Designing a minibinder for a Campylobacterota aminotransferase domain protein

The target is an aminotransferase class I/class II large domain-containing protein from a Campylobacterota bacterium.

Target sequence: MVRYEIFAKEKGIRYIESYTNFITFLLGSKNSTKISNALLKRGIIVRDLASYGMNAIRITIGDERQNDRFFEEAERLL

Starting binder: NNQQQQQQQAADDAENGGGEALPDLEIVLEYLKENSGPKYARRIRQLQMLLRMARRAARRGSPKSRRRLIRLLRRAARMGRALLAAQ

The two are predicted to dock like this:
């Protein structure tokens, strides 16, 4: 959780914590569907909330290896 | 992979009445509570109540409760989408 919060703060991304192992990034001017598709092409699966009309992605916090892969790819995209 | 398991859960949720939809809509609710003015407070409380009922139906797990869960989540999704569009 803490690594995701630090990443979001450094990028100026607003976020919502949840009760479970999720964090949701509010993507502002960036398109959540384009971001989620780009992540998927790199083997990273997030939930795109655009189907509800919310420009956001829901991210499951994984183990250390999964988190490292997320930050590797997300640094280039966000 | 936790990410691959999440996609598998999405497919299972379609069979099981939207197990991923409930967490998604709870996030939509939290966003609306923080970002909507008092004009929408009644509608947001209605959405919150729908999601409470959906959680109860999900816990019961009977076929009747599952059909109720799907109906509640569809209604909550329409309401959440309308409230988000009004922002």
């Amino acid at each position: 959780m803490v690594r995701y919060e630090i990443f979001a703060k450094e990028k100026g991304i607003r976020y919502i914590e949840s009760y479970t192992n999720f964090i949701t990034f509010l993507l502002g001017s960036k398109n959540s569907t384009k971001i989620s598709n780009a992540l998927l092409k790199r083997g990273i699966i997030v939930r795109d909330l655009a189907s509800y009309g919310m420009n956001a992605i829901r991210i499951t916090i994984g183990d250390e290896r999964q988190n490292d892969r997320f930050f590797e790819e997300a640094e280039r995209l966000l | 992979n936790n990410q691959q398991q999440q996609q598998q859960q999405a497919a299972d949720d379609a069979e099981n009445g939207g197990g991923e939809a409930l967490p998604d809509l709870e996030i939509v609710l939290e966003y609306l509570k923080e970002n909507s003015g008092p004009k929408y407070a009644r509608r947001i409380r209605q959405l919150q109540m729908l999601l409470r009922m959906a959680r109860r139906a999900a816990r019961r797990g009977s076929p009747k409760s599952r059909r109720r869960l799907i109906r509640l989540l569809r209604r909550a999704a329409r309401m959440g989408r309308a409230l988000l569009a009004a922002q």

Every structure and effect described here is predicted by computation, not measured.

We begin with the binder replacement D24E. The aspartate, on helix 2, forms salt bridges with target R47 and R58, lies against L49 and Y52, and hydrogen bonds to Y52. As a result of D24E, predicted affinity decreases sharply, so the starting design remains the baseline. No reliable pose emerges. Since the charge is conserved, side-chain length probably matters here.

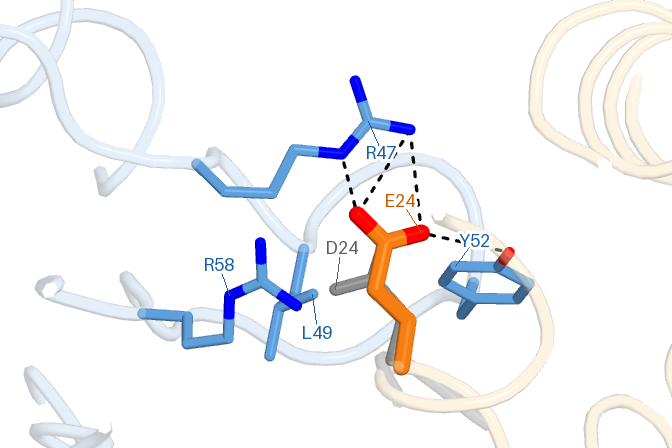
D24E, with the old side chain gray, the new one orange, and target R47, L49, Y52 and R58 blue. Throughout, dashed lines are the polar contacts of just the one model drawn; some don't hold up in repeat predictions, and the text doesn't count them.

A77M lengthens a helix 4 residue resting on target Y52. Predicted affinity after A77M is essentially unchanged, and the baseline stays. Methionine meets the same tyrosine, apparently gaining nothing from its reach.

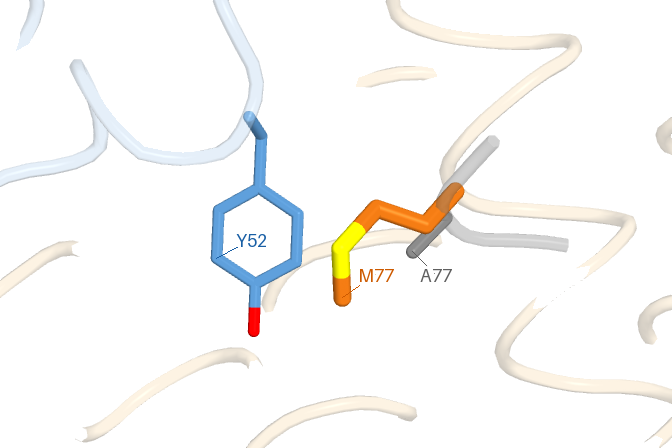
A77M beside target Y52.

Q6K adds charge at a helix 1 position with no consistent target contact. Under Q6K, modelled binding is about the same, and glutamine stays. Lysine grazes target S51 and binder A10 settles against target Y52, without evident benefit.

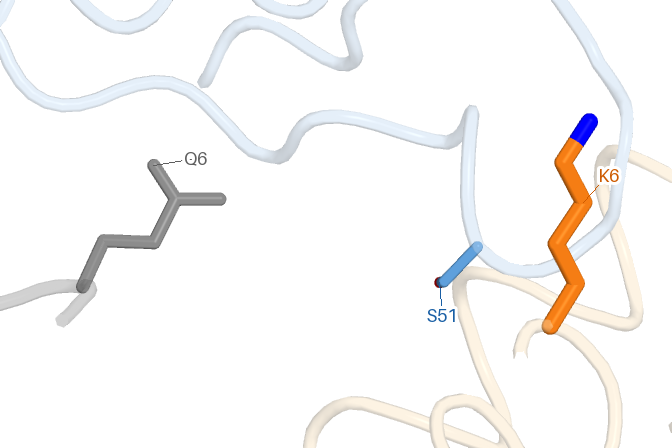
Q6K near target S51, with the old binder overlaid on the new pose.

I27T replaces a helix 2 isoleucine lying against target T24 and R58. What I27T does to predicted binding is strengthen it, and this variant becomes the baseline. Threonine contacts target T24 and L49. Binder D24 loses its hydrogen bond to target Y52, binder A77 its contact with that ring, and binder R81 its hydrogen bond to the target S51 backbone. A smaller branched side chain may fit well enough to outweigh these losses.

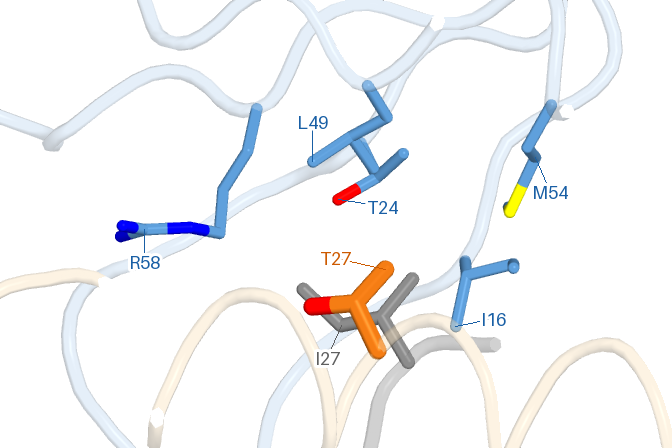
I27T among target I16, T24, L49, M54 and R58.

In A10S/E20T/L25V, the original alanine and leucine touch target Y52, while the glutamate contacts target R47 and pairs with R58. This variant is likely to bind far less avidly than the baseline, and is dropped. The binder shifts: its S10 has no stable contact, T20 only brushes target Y52, and V25 stays on that ring. The lost salt bridge may contribute, but the replacements cannot be separated.

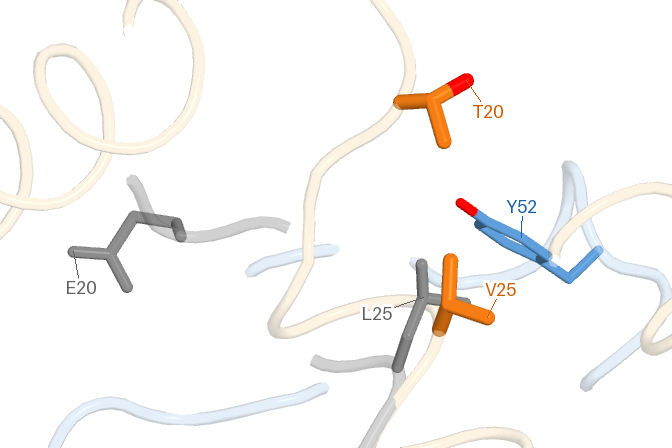
E20T and L25V around target Y52, with the old binder overlaid on the new pose.

A10I/A21S/V28F alters three neighbors of target Y52, of which binder A21 makes only glancing contact. The takeaway is that predicted binding deteriorates badly, so the baseline stands. Binder I10 disengages, S21 skims target Y52 and R58, and F28 contacts target Y52 and M54. The pose moves, and binder E20 trades its arginine contacts for a hydrogen bond to target Y52. Added bulk may displace the helix.

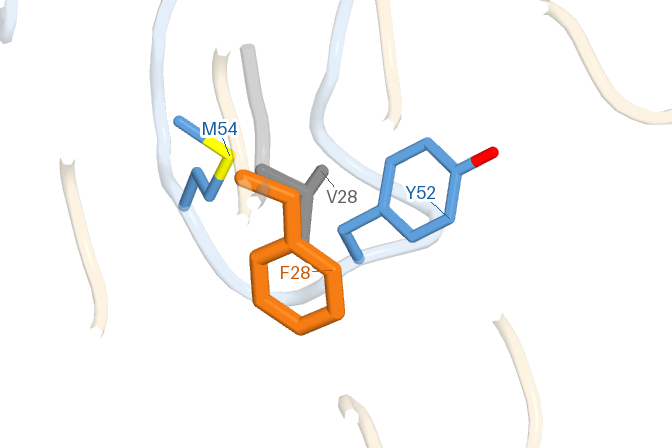
V28F beside target Y52 and M54.

L84R puts a charge where a helix 4 leucine rests on target Y52. As a result, computed affinity falls steeply, and leucine stays. Arginine lies on target G53 instead. Despite some new contacts, binder D24 and T27 leave target L49, and binder L25 leaves target Y52. Leucine's nonpolar packing may help seat the binder.

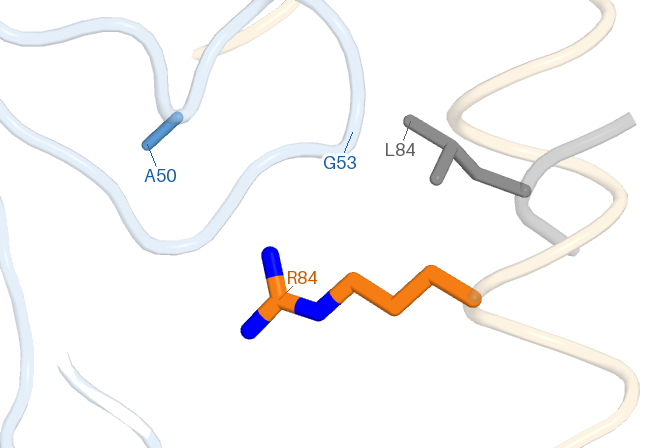
L84R near target A50 and G53, with the old binder overlaid on the new pose.

E30K reverses the charge of a helix 2 residue that just reaches target I16. Predicted affinity after E30K is reduced, and the baseline is retained. Lysine sits more fully against that isoleucine, so the contacts do not explain the loss.

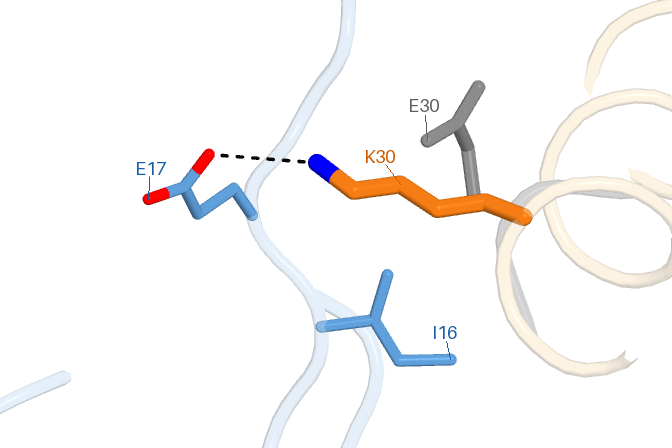
E30K beside target I16 and E17.

E20Q/N35D/L84Y replaces the glutamate at target R47 and R58, an asparagine hydrogen bonded to target R14, and the leucine on target Y52. Under these replacements, modelled binding is much worse, and none is kept. The binder cannot be placed confidently. Lost charge pairing or a bulky tyrosine could be responsible.

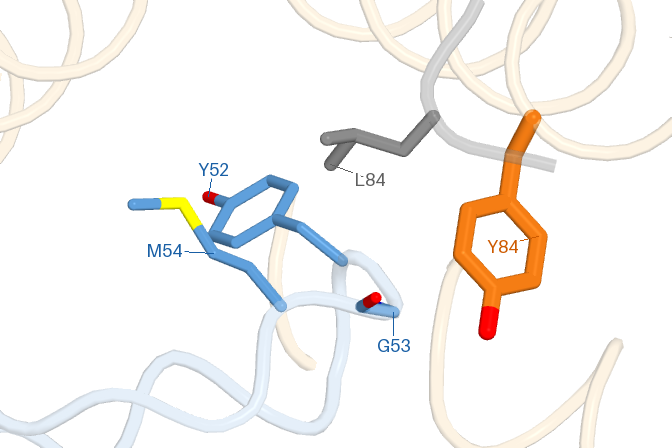
L84Y overlaid on the baseline pose, with target Y52, G53 and M54.

E20H/P23I/T27V changes that same glutamate, a proline against target F22 and R58, and the threonine against target T24 and L49. What this does to predicted binding is leave it about as is, so the baseline stays. Histidine keeps target R47 but loses the salt bridge, isoleucine adds target Y19, and valine preserves threonine's contacts. Gains elsewhere, including a hydrogen bond from binder E26 to target Y19, may offset the missing bridge.

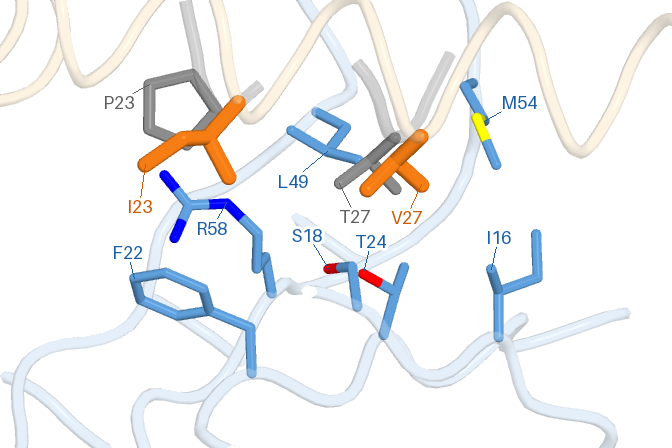
T27V and P23I among target I16, S18, F22, T24, L49, M54 and R58.

L25N makes a helix 2 contact with target Y52 polar. The variant is likely to bind about as well as the baseline, and is not adopted. Asparagine still meets the ring, which regains binder A77 and the D24 hydrogen bond but loses binder L84. Position 25 apparently need not be hydrophobic.

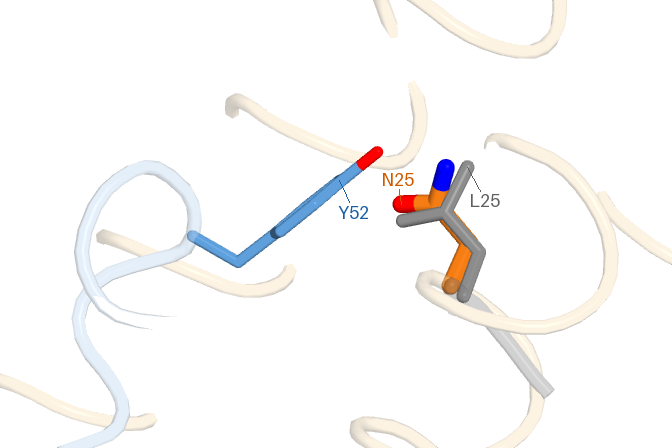
L25N beside target Y52.

L84T shortens the helix 4 leucine on target Y52. The takeaway is that predicted binding deteriorates, and leucine remains. Threonine hydrogen bonds to the target Y52 backbone and touches G53. As with arginine, giving up packing against the tyrosine seems costly.

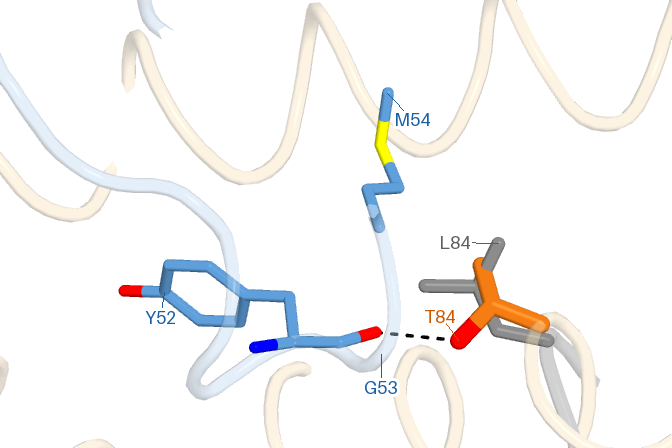
L84T with target Y52, G53 and M54.

Q6H replaces a glutamine that, in this baseline, leans on target S51. As a result of Q6H, expected affinity holds, and the baseline is unchanged. Histidine covers target A50 and S51, and binder R55 gains a hydrogen bond to target Y19. As with lysine, the position appears permissive.

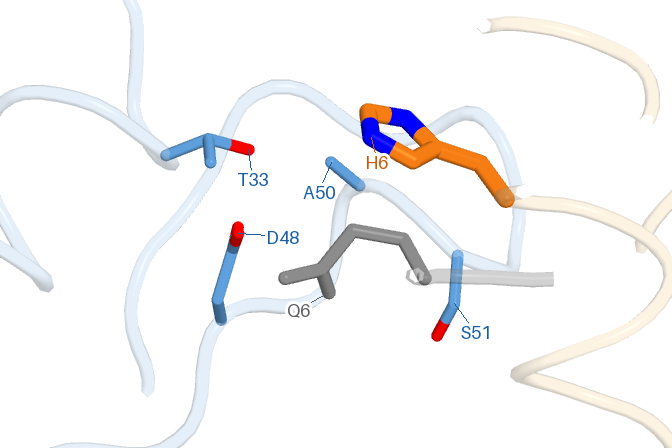
Q6H near target T33, D48, A50 and S51.

L25F puts an aromatic ring where leucine meets target Y52. Predicted affinity after L25F is greatly reduced, and the variant is discarded. No dependable pose is found. Since asparagine is tolerated, size is a likelier limit than polarity.

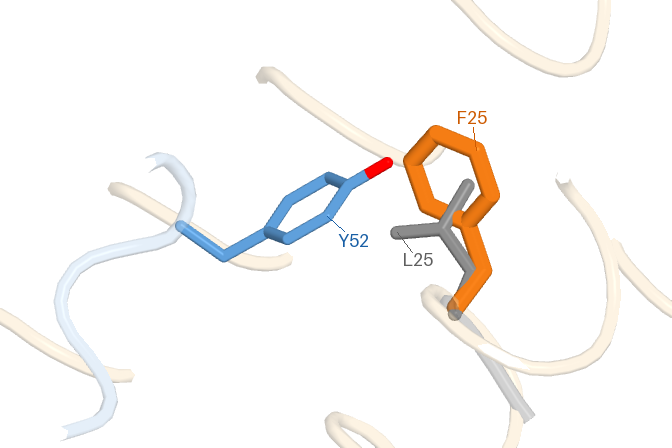
L25F overlaid on the baseline pose, beside target Y52.

A21M/T27F/R81H replaces an alanine grazing target Y52, the threonine on target T24 and L49, and a helix 4 arginine against target Y52. Under this combination, computed binding is far worse, and the baseline stands. The pose is uncertain. Phenylalanine could crowd a site suited to small side chains, though its effect is not isolated.

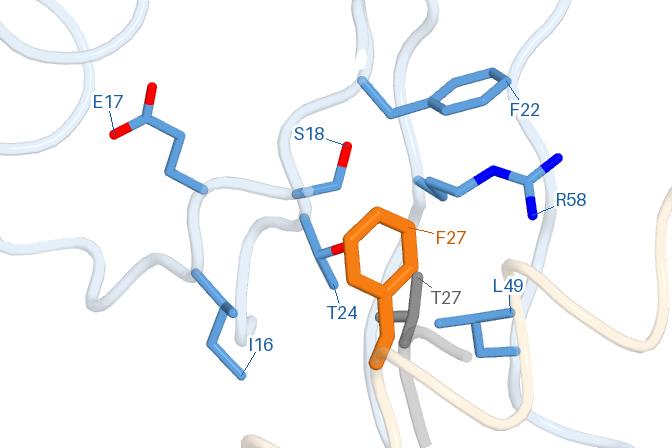
T27F among target I16, E17, S18, F22, T24, L49 and R58.

A10S/D13E/Y31M changes the alanine on target Y52, a helix 1 aspartate paired with target R47, and a helix 2 tyrosine spanning target I16, L26 and M54. This variant is likely to bind much less avidly than the baseline, and is set aside. Its contacts cannot be assigned reliably. Removing an aromatic ring from that hydrophobic patch is one plausible cause.

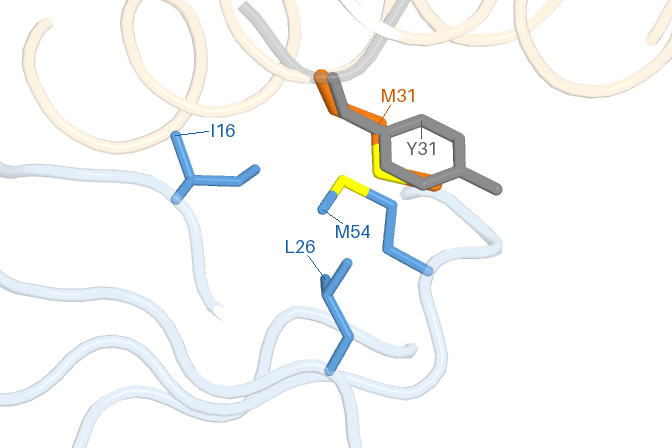
Y31M with target I16, L26 and M54.

D13E/E20S/L25K alters the acids paired with target R47 and R58, along with a leucine on target Y52. The takeaway is that modelled binding deteriorates severely, so nothing carries forward. There is no trustworthy pose. Removing an acid and adding a lysine may suit this arginine-bearing surface poorly.

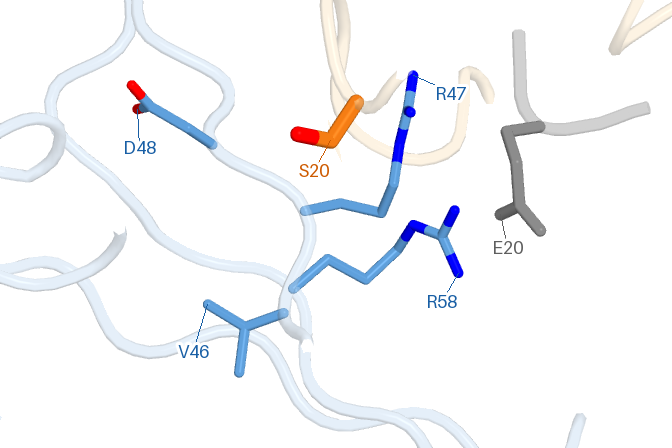
E20S overlaid on the baseline pose, with target V46, R47, D48 and R58.

D13Y/P23S/E30K replaces the aspartate paired with target R47, the proline on target F22 and R58, and the glutamate skimming target I16. What it does to predicted binding is strengthen it, making this the new baseline. Tyrosine has no persistent contact, serine retains target F22, and lysine lies on target I16 while hydrogen bonding to the E17 backbone. Binder E20 gains a backbone hydrogen bond with target R58, and binder A77 returns to target Y52. E30K alone is unfavorable, so the gain presumably depends on one or both accompanying replacements.

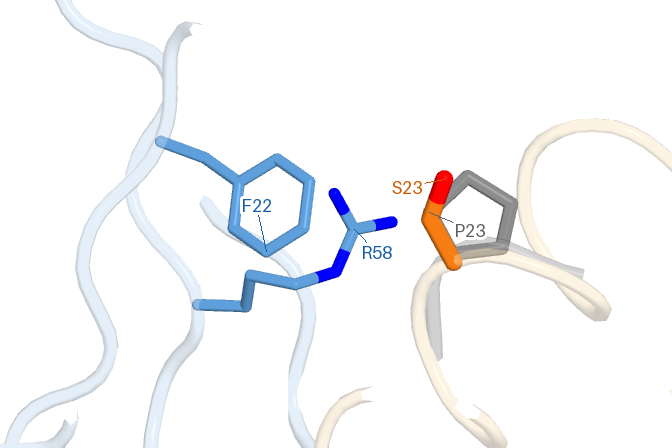
P23S beside target F22 and R58.

The best design overall carries D13Y/P23S/I27T/E30K and is predicted to bind far better than the starting binder.

Its sequence: NNQQQQQQQAADYAENGGGEALSDLETVLKYLKENSGPKYARRIRQLQMLLRMARRAARRGSPKSRRRLIRLLRRAARMGRALLAAQ

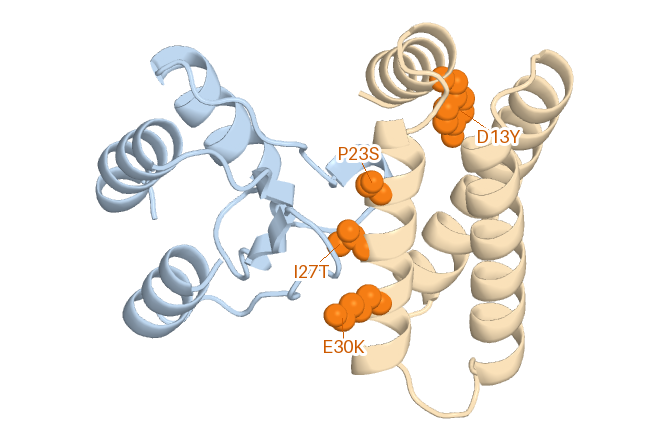
The final complex, with the target pale blue, the binder pale orange, and side chains that differ from the start as orange spheres.

The predictions favor an interface carried by binder helix 2. They favor aspartate at position 24, pairing with target R47 and R58, supported by binder E20, although histidine there is tolerated in one combination. Position 27 suits a small branched residue against target T24 and L49. Binder Y31 covers target I16, L26 and M54, and binder N35 hydrogen bonds to target R14, though neither is tested alone. Binder Y13, S23 and K30 are supported only as a set.

Around target Y52, the predictions favor leucine at binder position 84 and a modestly sized side chain at 25, with binder V28, A77 and R81 completing the packing. Binder positions 6 and 77 accept the replacements tried. The clearest things to avoid are lengthening binder D24, placing phenylalanine at 25, and exchanging L84 for arginine or threonine.